# Side-chain changes in a nanobody against a bacterial DUF6883 protein

The target is a bacterial DUF6883 domain-containing protein: MHVMHVDERKILDYLLNKERSRGKAAFFMAMGFEASQWEVFARALKQQAFSGTLSSTVESPYGTRYTVDGPIETPNKRTQMPNIRTVWIKESAIAEWRLVTAYPLKGDIP

The starting binder is a nanobody (VHH): EVQLVESGGGLVQPGRSLTLSCAASGFISDDRDMGWYRQAPGKQRELVAAIVADYTFYADSVKGRFTISRDNAKNSIYLQMNSLRPEDTALYYCAAEGEDPTIAYWGQGTQVTVSS

Predicted starting complex, target first:
Amino acid sequence: MHVMHVDERKILDYLLNKERSRGKAAFFMAMGFEASQWEVFARALKQQAFSGTLSSTVESPYGTRYTVDGPIETPNKRTQMPNIRTVWIKESAIAEWRLVTAYPLKGDIP
Amino acid sequence: EVQLVESGGGLVQPGRSLTLSCAASGFISDDRDMGWYRQAPGKQRELVAAIVADYTFYADSVKGRFTISRDNAKNSIYLQMNSLRPEDTALYYCAAEGEDPTIAYWGQGTQVTVSS
Repeated sequence: MHVMHVDERKILDYLLNKERSRGKAAFFMAMGFEASQWEVFARALKQQAFSGTLSSTVESPYGTRYTVDGPIETPNKRTQMPNIRTVWIKESAIAEWRLVTAYPLKGDIP
Repeated sequence: EVQLVESGGGLVQPGRSLTLSCAASGFISDDRDMGWYRQAPGKQRELVAAIVADYTFYADSVKGRFTISRDNAKNSIYLQMNSLRPEDTALYYCAAEGEDPTIAYWGQGTQVTVSS
């Protein structure tokens, strides 16, 4: 079982920061994720990667990139679970997957 | 390293249209977040529109009037601006996510002035 790591800075400085990640931040914030509860988002991303479909494995100079497609649980109780893509990197000497990015697979926000 | 060059700005009358273009000198993939920002004199820079894969986002002030699109073959994004208003007057910047997603590249901007 791979250990999945989501860096706090990846969330606060990127995925929930409209200045840095524009449409990605807008999407996830619209789904109810908040910077003040960044661990909720981190857990949801890891759960998506655990239960989702591995759609790509690509070697790169920085390690192996894994792409996982599937629904993410959102903080809203009644919200439809949107399909997203998460991208992870695993360096050959390290067992953990580290989050690179995440983004929606659908163009609309409810 | 990616260089972004905006074009298509100008002076237009209210109610008219403009199309902004942003050409990238390096490879841009679908998973890179790209977008348009604008900054009016004395105001903070604001996100106008963004695109990542097939998802698009618009600021409320431009929704229904502006359309962002991407042409991966030309490494370019576009902003179609319809029904322009004086409050759309600003310097418009293209921005793109780098290979390291914490690094962003910015163009030098193209001026849009909407005036009667």

Residues are numbered sequentially along each chain, not by an antibody scheme. All structures and effects described here come from a structural model and, though plausible, remain untested predictions.

The target site is rich in positive charge. A largely helical stretch presents Lys18, Arg20, Arg22 and Lys24 alongside Tyr14, Ala26 and Phe27, while a strand and the following loop contribute Tyr103, Pro104, Lys106 and Ile109.

In the starting binder, Asp33 of CDR1 forms a salt bridge with target Arg22, which also rests against the binder's Tyr37, Leu47 and Ala50. CDR2 covers the surface around target Phe27 and Tyr103, and Glu97 of CDR3 pairs with target Lys24. Each variant is made from, and compared with, the best design so far, called the reference.

## Variant 1: position 55

This variant has valine in place of Tyr55, a CDR2 residue that lies against target Gly23, Phe27, Pro104 and Ile109. The change is predicted to impair binding, and the starting design remains the reference. The model cannot place the variant reliably. Valine is probably too short to cover the nonpolar patch that the ring spans.

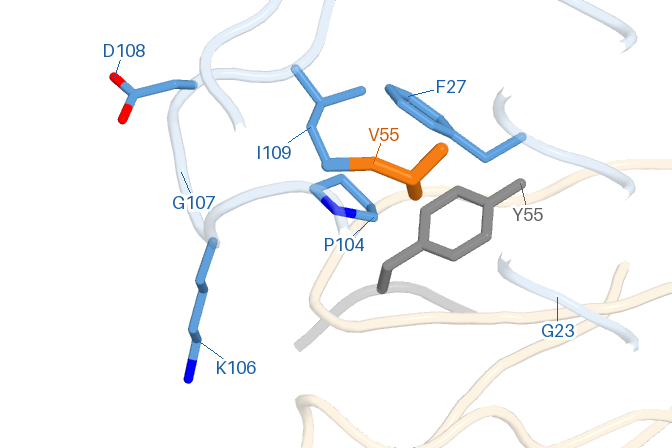
Valine (new, orange) in place of Tyr55 (old, gray), with target residues in blue, including Phe27, Pro104 and Ile109. Throughout, dashed lines are the polar contacts of just the one model drawn; some don't hold up in repeat predictions, and the text doesn't count them.

## Variant 2: positions 50 and 95

Glycine stands in place of both Ala50 in CDR2, which contacts target Arg22, and Ala95 in CDR3, which only grazes it. By the model, this variant is less likely to bind, so both alanines stay. No dependable pose emerges. Losing the methyl groups may loosen the backbone or the seat for the arginine, although the two effects cannot be separated.

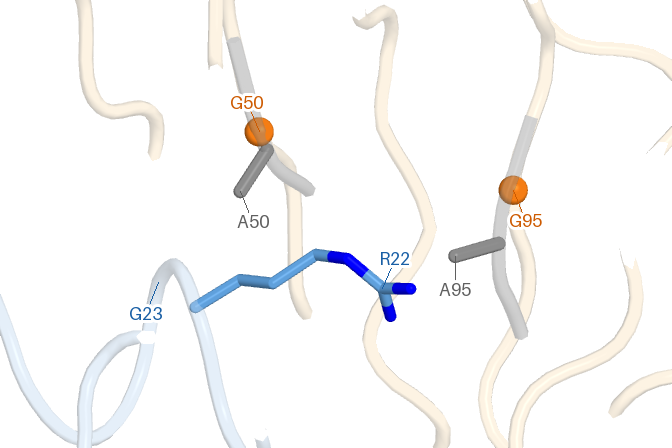
Glycines in place of Ala50 and Ala95, with target Arg22 and Gly23.

## Variant 3: position 55

Here arginine is in place of Tyr55, whose ring meets the patch around target Phe27 and Ile109. The change is predicted to be strongly deleterious and is dropped. The binder's placement becomes uncertain. Arginine has reach, but its charge probably suits neither this nonpolar patch nor the basic surroundings.

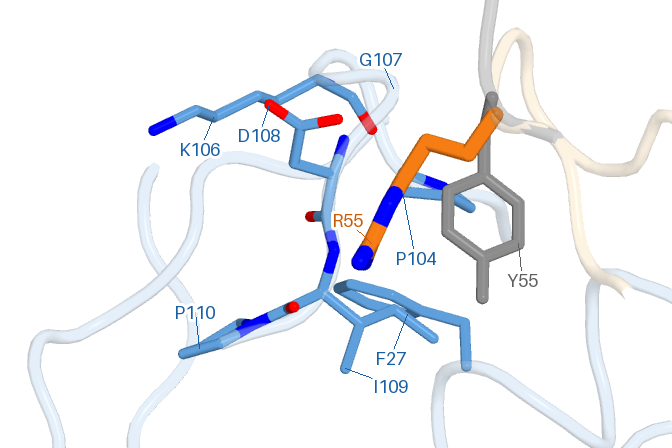
Arginine in place of Tyr55, laid onto the reference pose, with target Phe27, Pro104, Lys106 and Ile109.

## Variant 4: position 57

The change is tyrosine in place of Phe57, a CDR2 residue resting on target Ala26. It is predicted to improve binding greatly, and this variant becomes the reference.

Tyr57 keeps that contact and also lies against target Lys18, with which it forms a hydrogen bond. Nearby, binder Asp33 gains contact with target Gly23, while binder Val52 and Tyr55 lose target Tyr103 and Pro104, respectively. The likely advantage is that the hydroxyl adds a polar partner without giving up the ring's packing.

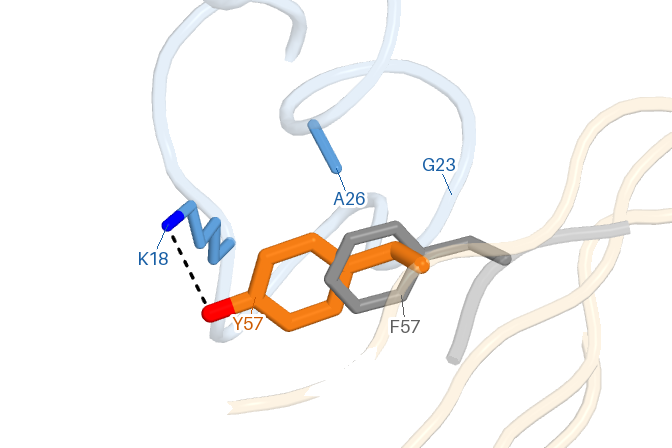
Tyrosine in place of Phe57, with target Lys18, Gly23 and Ala26.

## Variant 5: position 55

Isoleucine is put in place of Tyr55, which now touches target Ala26 and Phe27 and hydrogen-bonds to the Ala26 backbone. The model makes binding much less likely, and the reference stands. No clear pose is found. Isoleucine is hydrophobic, so the loss suggests that the flat ring, and perhaps its hydroxyl, matters too.

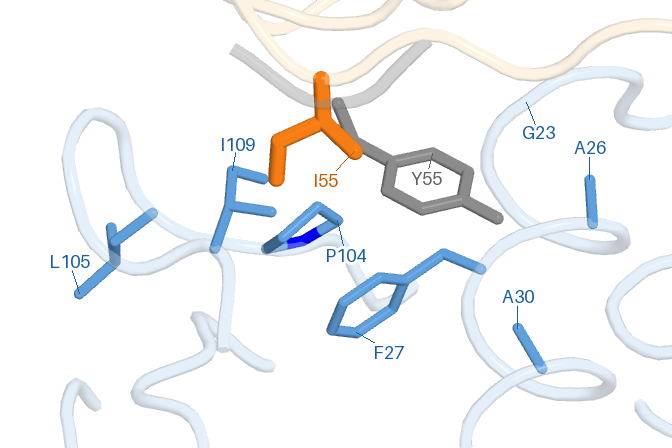
Isoleucine in place of Tyr55, laid onto the reference pose, with target Ala26, Phe27 and Ile109.

## Variant 6: position 30

This variant carries glutamate in place of Asp30, a CDR1 residue that forms a salt bridge with target Lys106. The change is predicted to impair binding severely and is not kept.

Glu30 finds no stable partner. Binder Ala53, Asp54 and Tyr57 also lose contacts with target Lys106, Gly107 and Lys18, respectively, although binder Tyr55 regains target Pro104. The extra methylene probably moves the carboxylate out of position: preserving a charge does not guarantee preserving its salt bridge.

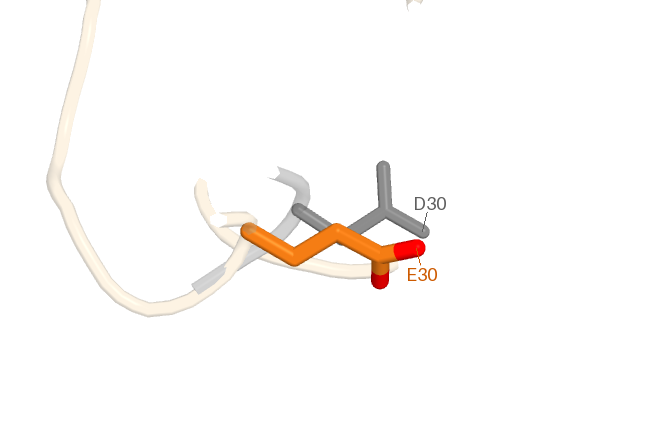
Glutamate in place of Asp30, with the earlier binder laid onto the new pose and no target residue near enough to draw.

## Variant 7: position 102

In CDR3, serine goes in place of Thr102, which in the reference only brushes target Lys10. The change is predicted to be beneficial and is carried forward. Ser102 is similarly peripheral, just reaching target Arg20, so the contacts do not explain the gain.

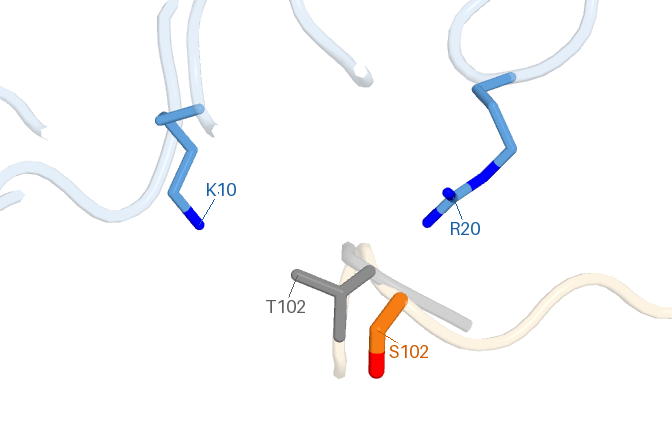
Serine in place of Thr102, with target Lys10 and Arg20.

## Variant 8: positions 30 and 55

Glutamate in place of Asp30 is combined with arginine in place of Tyr55. The aspartate pairs with target Lys106, and the tyrosine contacts target Ala26, Phe27, Ile109 and Pro110. Together the changes are predicted to be highly deleterious, and neither is retained. The model settles on no pose. Each was unfavorable alone, and there is no sign that one offsets the other.

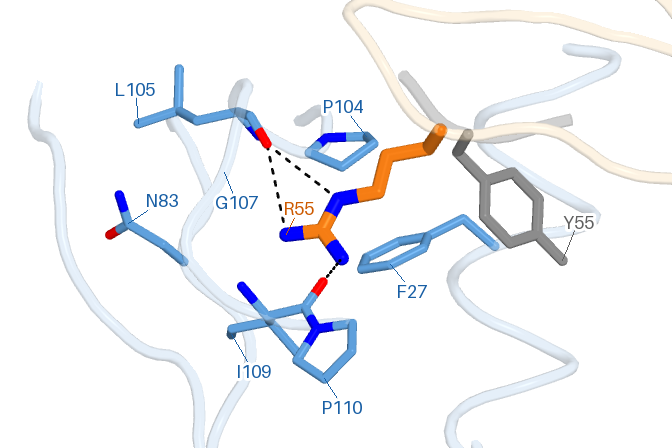
Arginine in place of Tyr55, with target Phe27, Ile109 and Pro110.

## Variant 9: positions 53 and 104

This variant has valine in place of Ala53 in CDR2 and glutamate in place of Ala104 in CDR3. The first alanine touches target Lys106, and the second scarcely reaches target Arg22. The pair is predicted to improve binding, giving a new reference.

Val53 still meets target Lys106, and Glu104 forms salt bridges with target Arg20 and Arg22, while binder Asp30 loses its bridge to Lys106. An acid beside two arginines is a plausible source of the gain, but the valine's share is unknown.

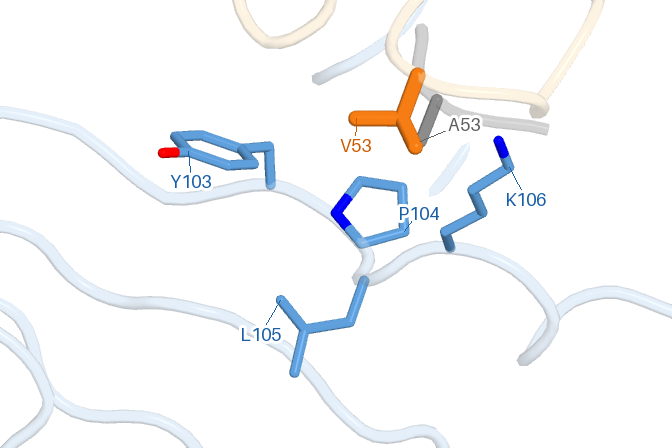
Valine in place of Ala53, with target Tyr103 and Lys106.

## Variant 10: positions 53 and 104

Glutamate is now in place of Val53, which contacts target Lys106, and aspartate in place of Glu104, which bridges target Arg20 and Arg22. By the model, the variant is far less likely to bind, so the reference is unchanged.

Glu53 lies against target Tyr103 instead, and Asp104 keeps both bridges. Binder Tyr37 and Asp54 lose hydrogen bonds to the target backbone, and binder Tyr57 no longer rests on target Lys18. Either change may shift the binder enough to strain contacts elsewhere.

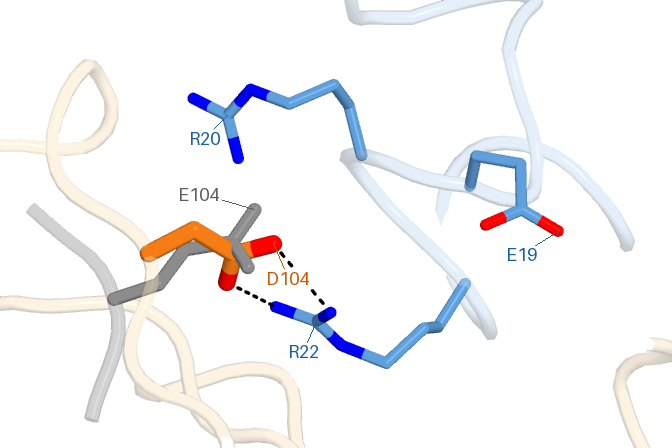
Aspartate in place of Glu104, with target Glu19, Arg20 and Arg22.

## Variant 11: positions 103 and 104

Glycine in place of Ile103, a CDR3 residue with no lasting target contact, accompanies aspartate in place of Glu104, the partner of target Arg20 and Arg22. The combination is predicted to impair binding greatly and is set aside.

Gly103 has no stable contact either, and Asp104 bridges only Arg22. Despite some new CDR2 packing, binder Asp33 loses its salt bridge and binder Tyr37 its hydrogen bonds to the target. A shorter acid, a more flexible loop, or both may disturb the network around target Arg22.

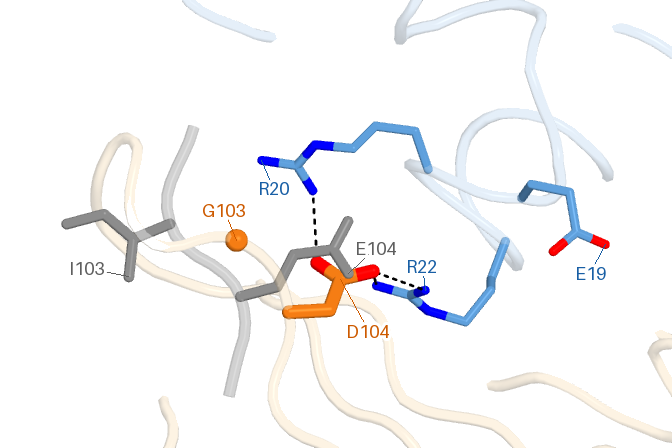
Glycine in place of Ile103 and aspartate in place of Glu104, with target Glu19, Arg20 and Arg22.

## Variant 12: position 57

Methionine stands in place of Tyr57, which touches target Ala26 and Lys18 and hydrogen-bonds to the latter. The predicted effect is strongly deleterious, and tyrosine stays. Met57 retains only Ala26. Among other shifts, binder Leu47 also loses target Lys18, and binder Asp54 its bond to target Gly107. Like phenylalanine, methionine lacks a hydroxyl, which supports the inference that engaging the lysine matters.

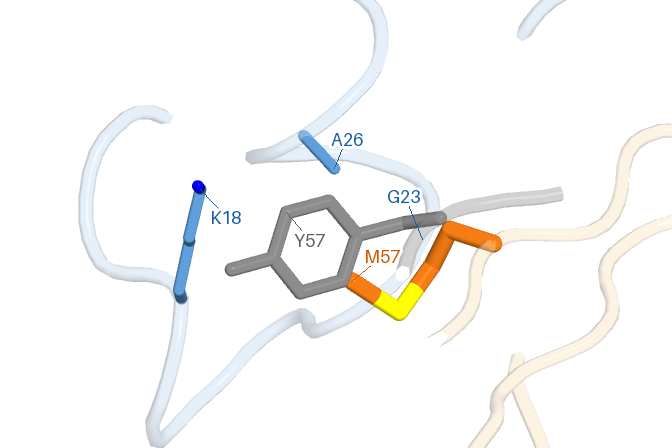
Methionine in place of Tyr57, with target Lys18, Gly23 and Ala26.

## Variant 13: positions 31 and 33

CDR1 receives serine in place of Asp31, which hydrogen-bonds to target Tyr103, and arginine in place of Asp33, which pairs with target Arg22 and bonds to the backbone of target Gly23 and Lys24. Binding becomes much less likely in the model, and both changes are discarded. There is no trustworthy pose. Arginine would be expected to repel Arg22 and cannot accept those backbone hydrogen bonds, though the serine may contribute too.

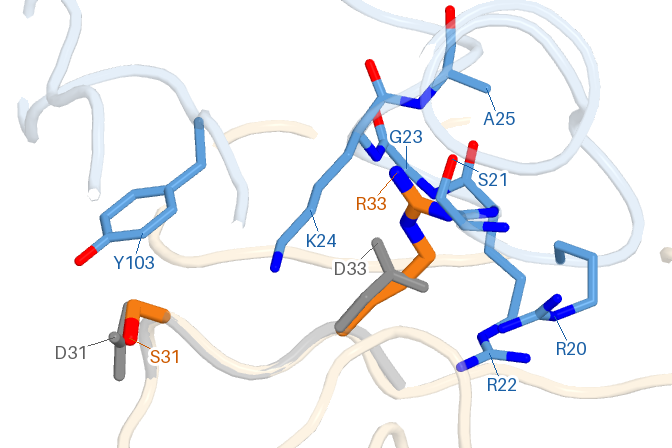
Serine in place of Asp31 and arginine in place of Asp33, laid onto the reference pose, with target Arg22, Lys24 and Tyr103.

## Variant 14: position 35

The change is valine in place of Gly35, a CDR1 residue at the fringe of contact with target Arg22. It is predicted to impair binding severely, so glycine remains. The binder can no longer be positioned with confidence. A branched side chain probably crowds the space that the arginine occupies.

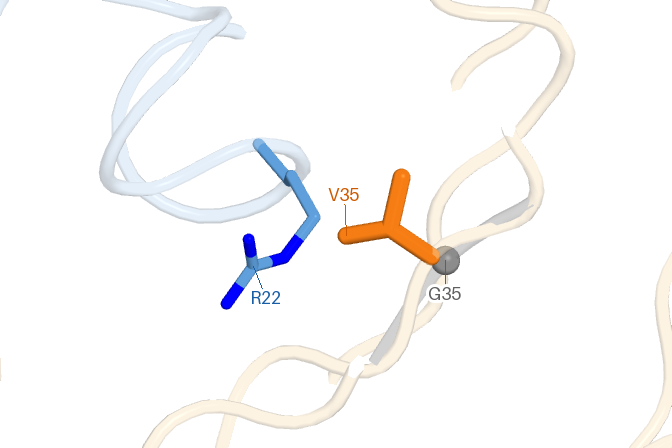
Valine in place of Gly35, laid onto the reference pose, with target Arg22.

## Variant 15: position 55

Valine again goes in place of Tyr55, which in the present reference contacts target Ala26, Phe27 and Ile109. The change is predicted to be highly deleterious and is rejected. With no reliable pose, it appears that the contacts gained elsewhere cannot make up for the ring.

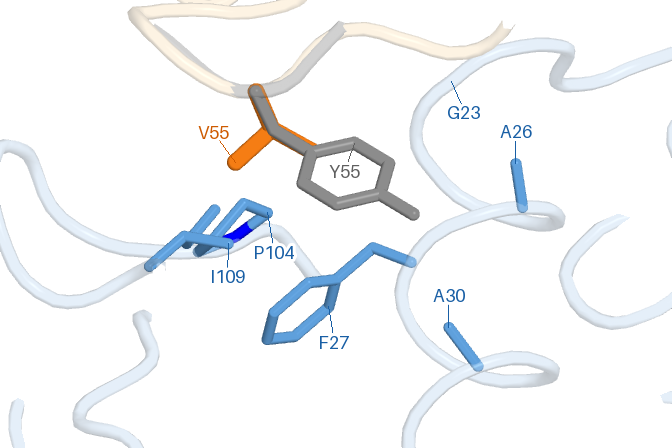
Valine in place of Tyr55, laid onto the reference pose, with target Ala26, Phe27 and Ile109.

## Variant 16: positions 34 and 55

This variant has tyrosine in place of Met34, a CDR1 residue that grazes target Arg22, and leucine in place of Tyr55, which covers target Ala26, Phe27 and Ile109. It is far less likely to bind, by the model, and the reference holds. Its placement is unresolved. The other replacements of Tyr55 make leucine the likelier cause, though this pair alone cannot show that.

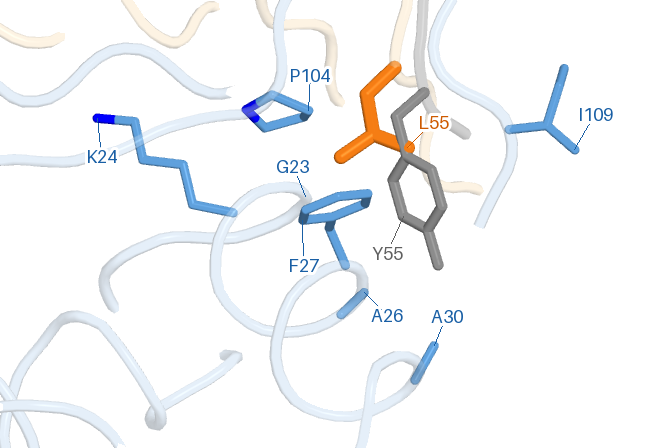
Leucine in place of Tyr55, with target Ala26, Phe27 and Ile109.

## Variant 17: positions 33 and 101

Glutamate is in place of Asp33, which grips target Arg22 and the adjoining backbone, and leucine in place of Pro101 in CDR3. The proline rests on target Tyr14 and Val100, and its backbone hydrogen-bonds to target Arg20. The pair is predicted to impair binding greatly and is dropped. No convincing pose results. The longer acid may fit poorly, or the loop may need proline's rigidity.

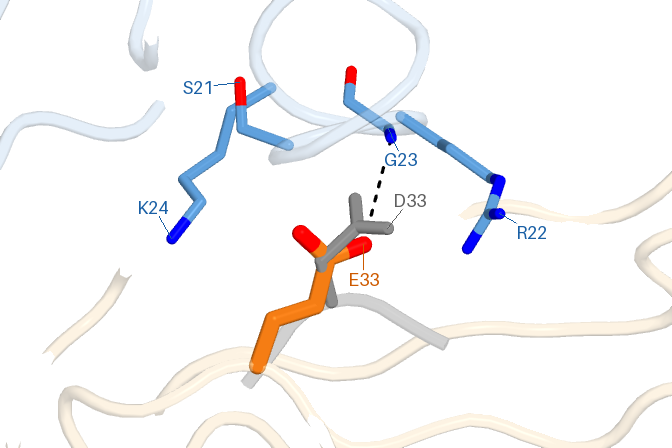
Glutamate in place of Asp33, with target Arg22, Gly23 and Lys24.

## Variant 18: position 104

Lysine goes in place of Glu104, which forms salt bridges with target Arg20 and Arg22. This change is predicted to be strongly deleterious, and glutamate is kept. The model finds no secure placement, probably because reversing the charge turns attraction into repulsion.

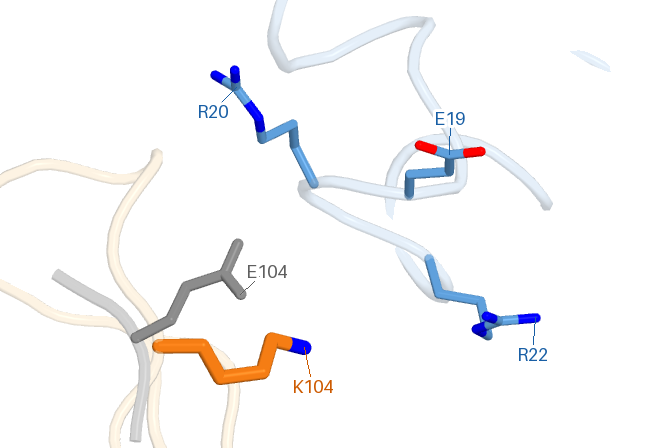
Lysine in place of Glu104, with target Glu19, Arg20 and Arg22.

## Variant 19: position 34

The only change is tyrosine in place of Met34, which has marginal contact with target Arg22. It is predicted to be roughly neutral, and the reference is retained. Tyr34 remains just as marginal, while binder Val53 gains contact with target Tyr103. The side chain at 34 probably points away from the interface, which further implicates the leucine in variant 16.

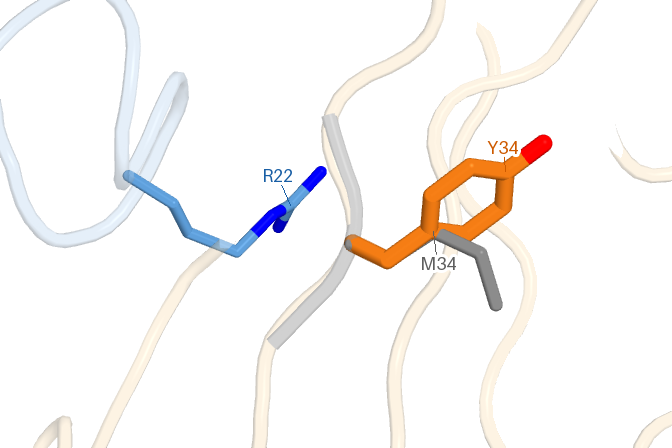
Tyrosine in place of Met34, with target Arg22.

## The final design and what the target favors

The best design is variant 9, which carries Val53, Tyr57, Ser102 and Glu104: EVQLVESGGGLVQPGRSLTLSCAASGFISDDRDMGWYRQAPGKQRELVAAIVVDYTYYADSVKGRFTISRDNAKNSIYLQMNSLRPEDTALYYCAAEGEDPSIEYWGQGTQVTVSS

By the model, it is far more likely to bind than the starting design, and its interface is predicted with confidence.

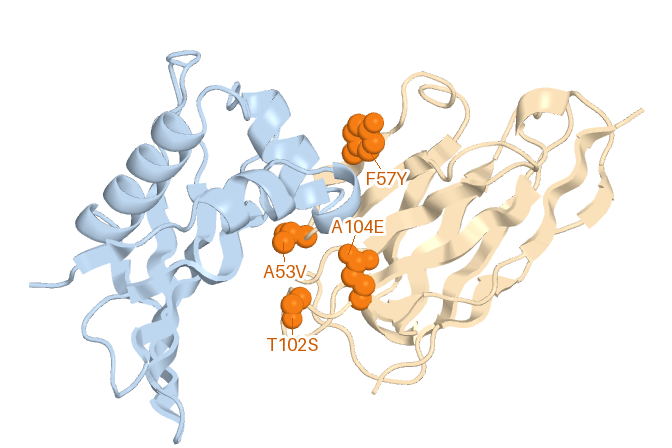
The final complex, with the target pale blue, the binder pale orange and side chains that differ from the start as orange spheres.

The predictions favor well-placed acids facing this basic site: Asp33 at target Arg22 and the neighboring backbone, Glu97 at target Lys24, and Glu104 at target Arg20 and Arg22. Around Arg22, they favor a snug seat formed by binder Tyr37, Leu47 and Ala50, with glycine at 35. In CDR2 they favor two tyrosines, Tyr55 on the nonpolar patch at target Phe27 and Tyr57 bonded to target Lys18.

They argue against aliphatic or basic residues at binder position 55, bulk at 35, and positive charge at 104 and probably 33. Even exchanging one acid for the other calls for caution: aspartate is preferred at 30, and the paired changes suggest that length may also matter at 33 and 104.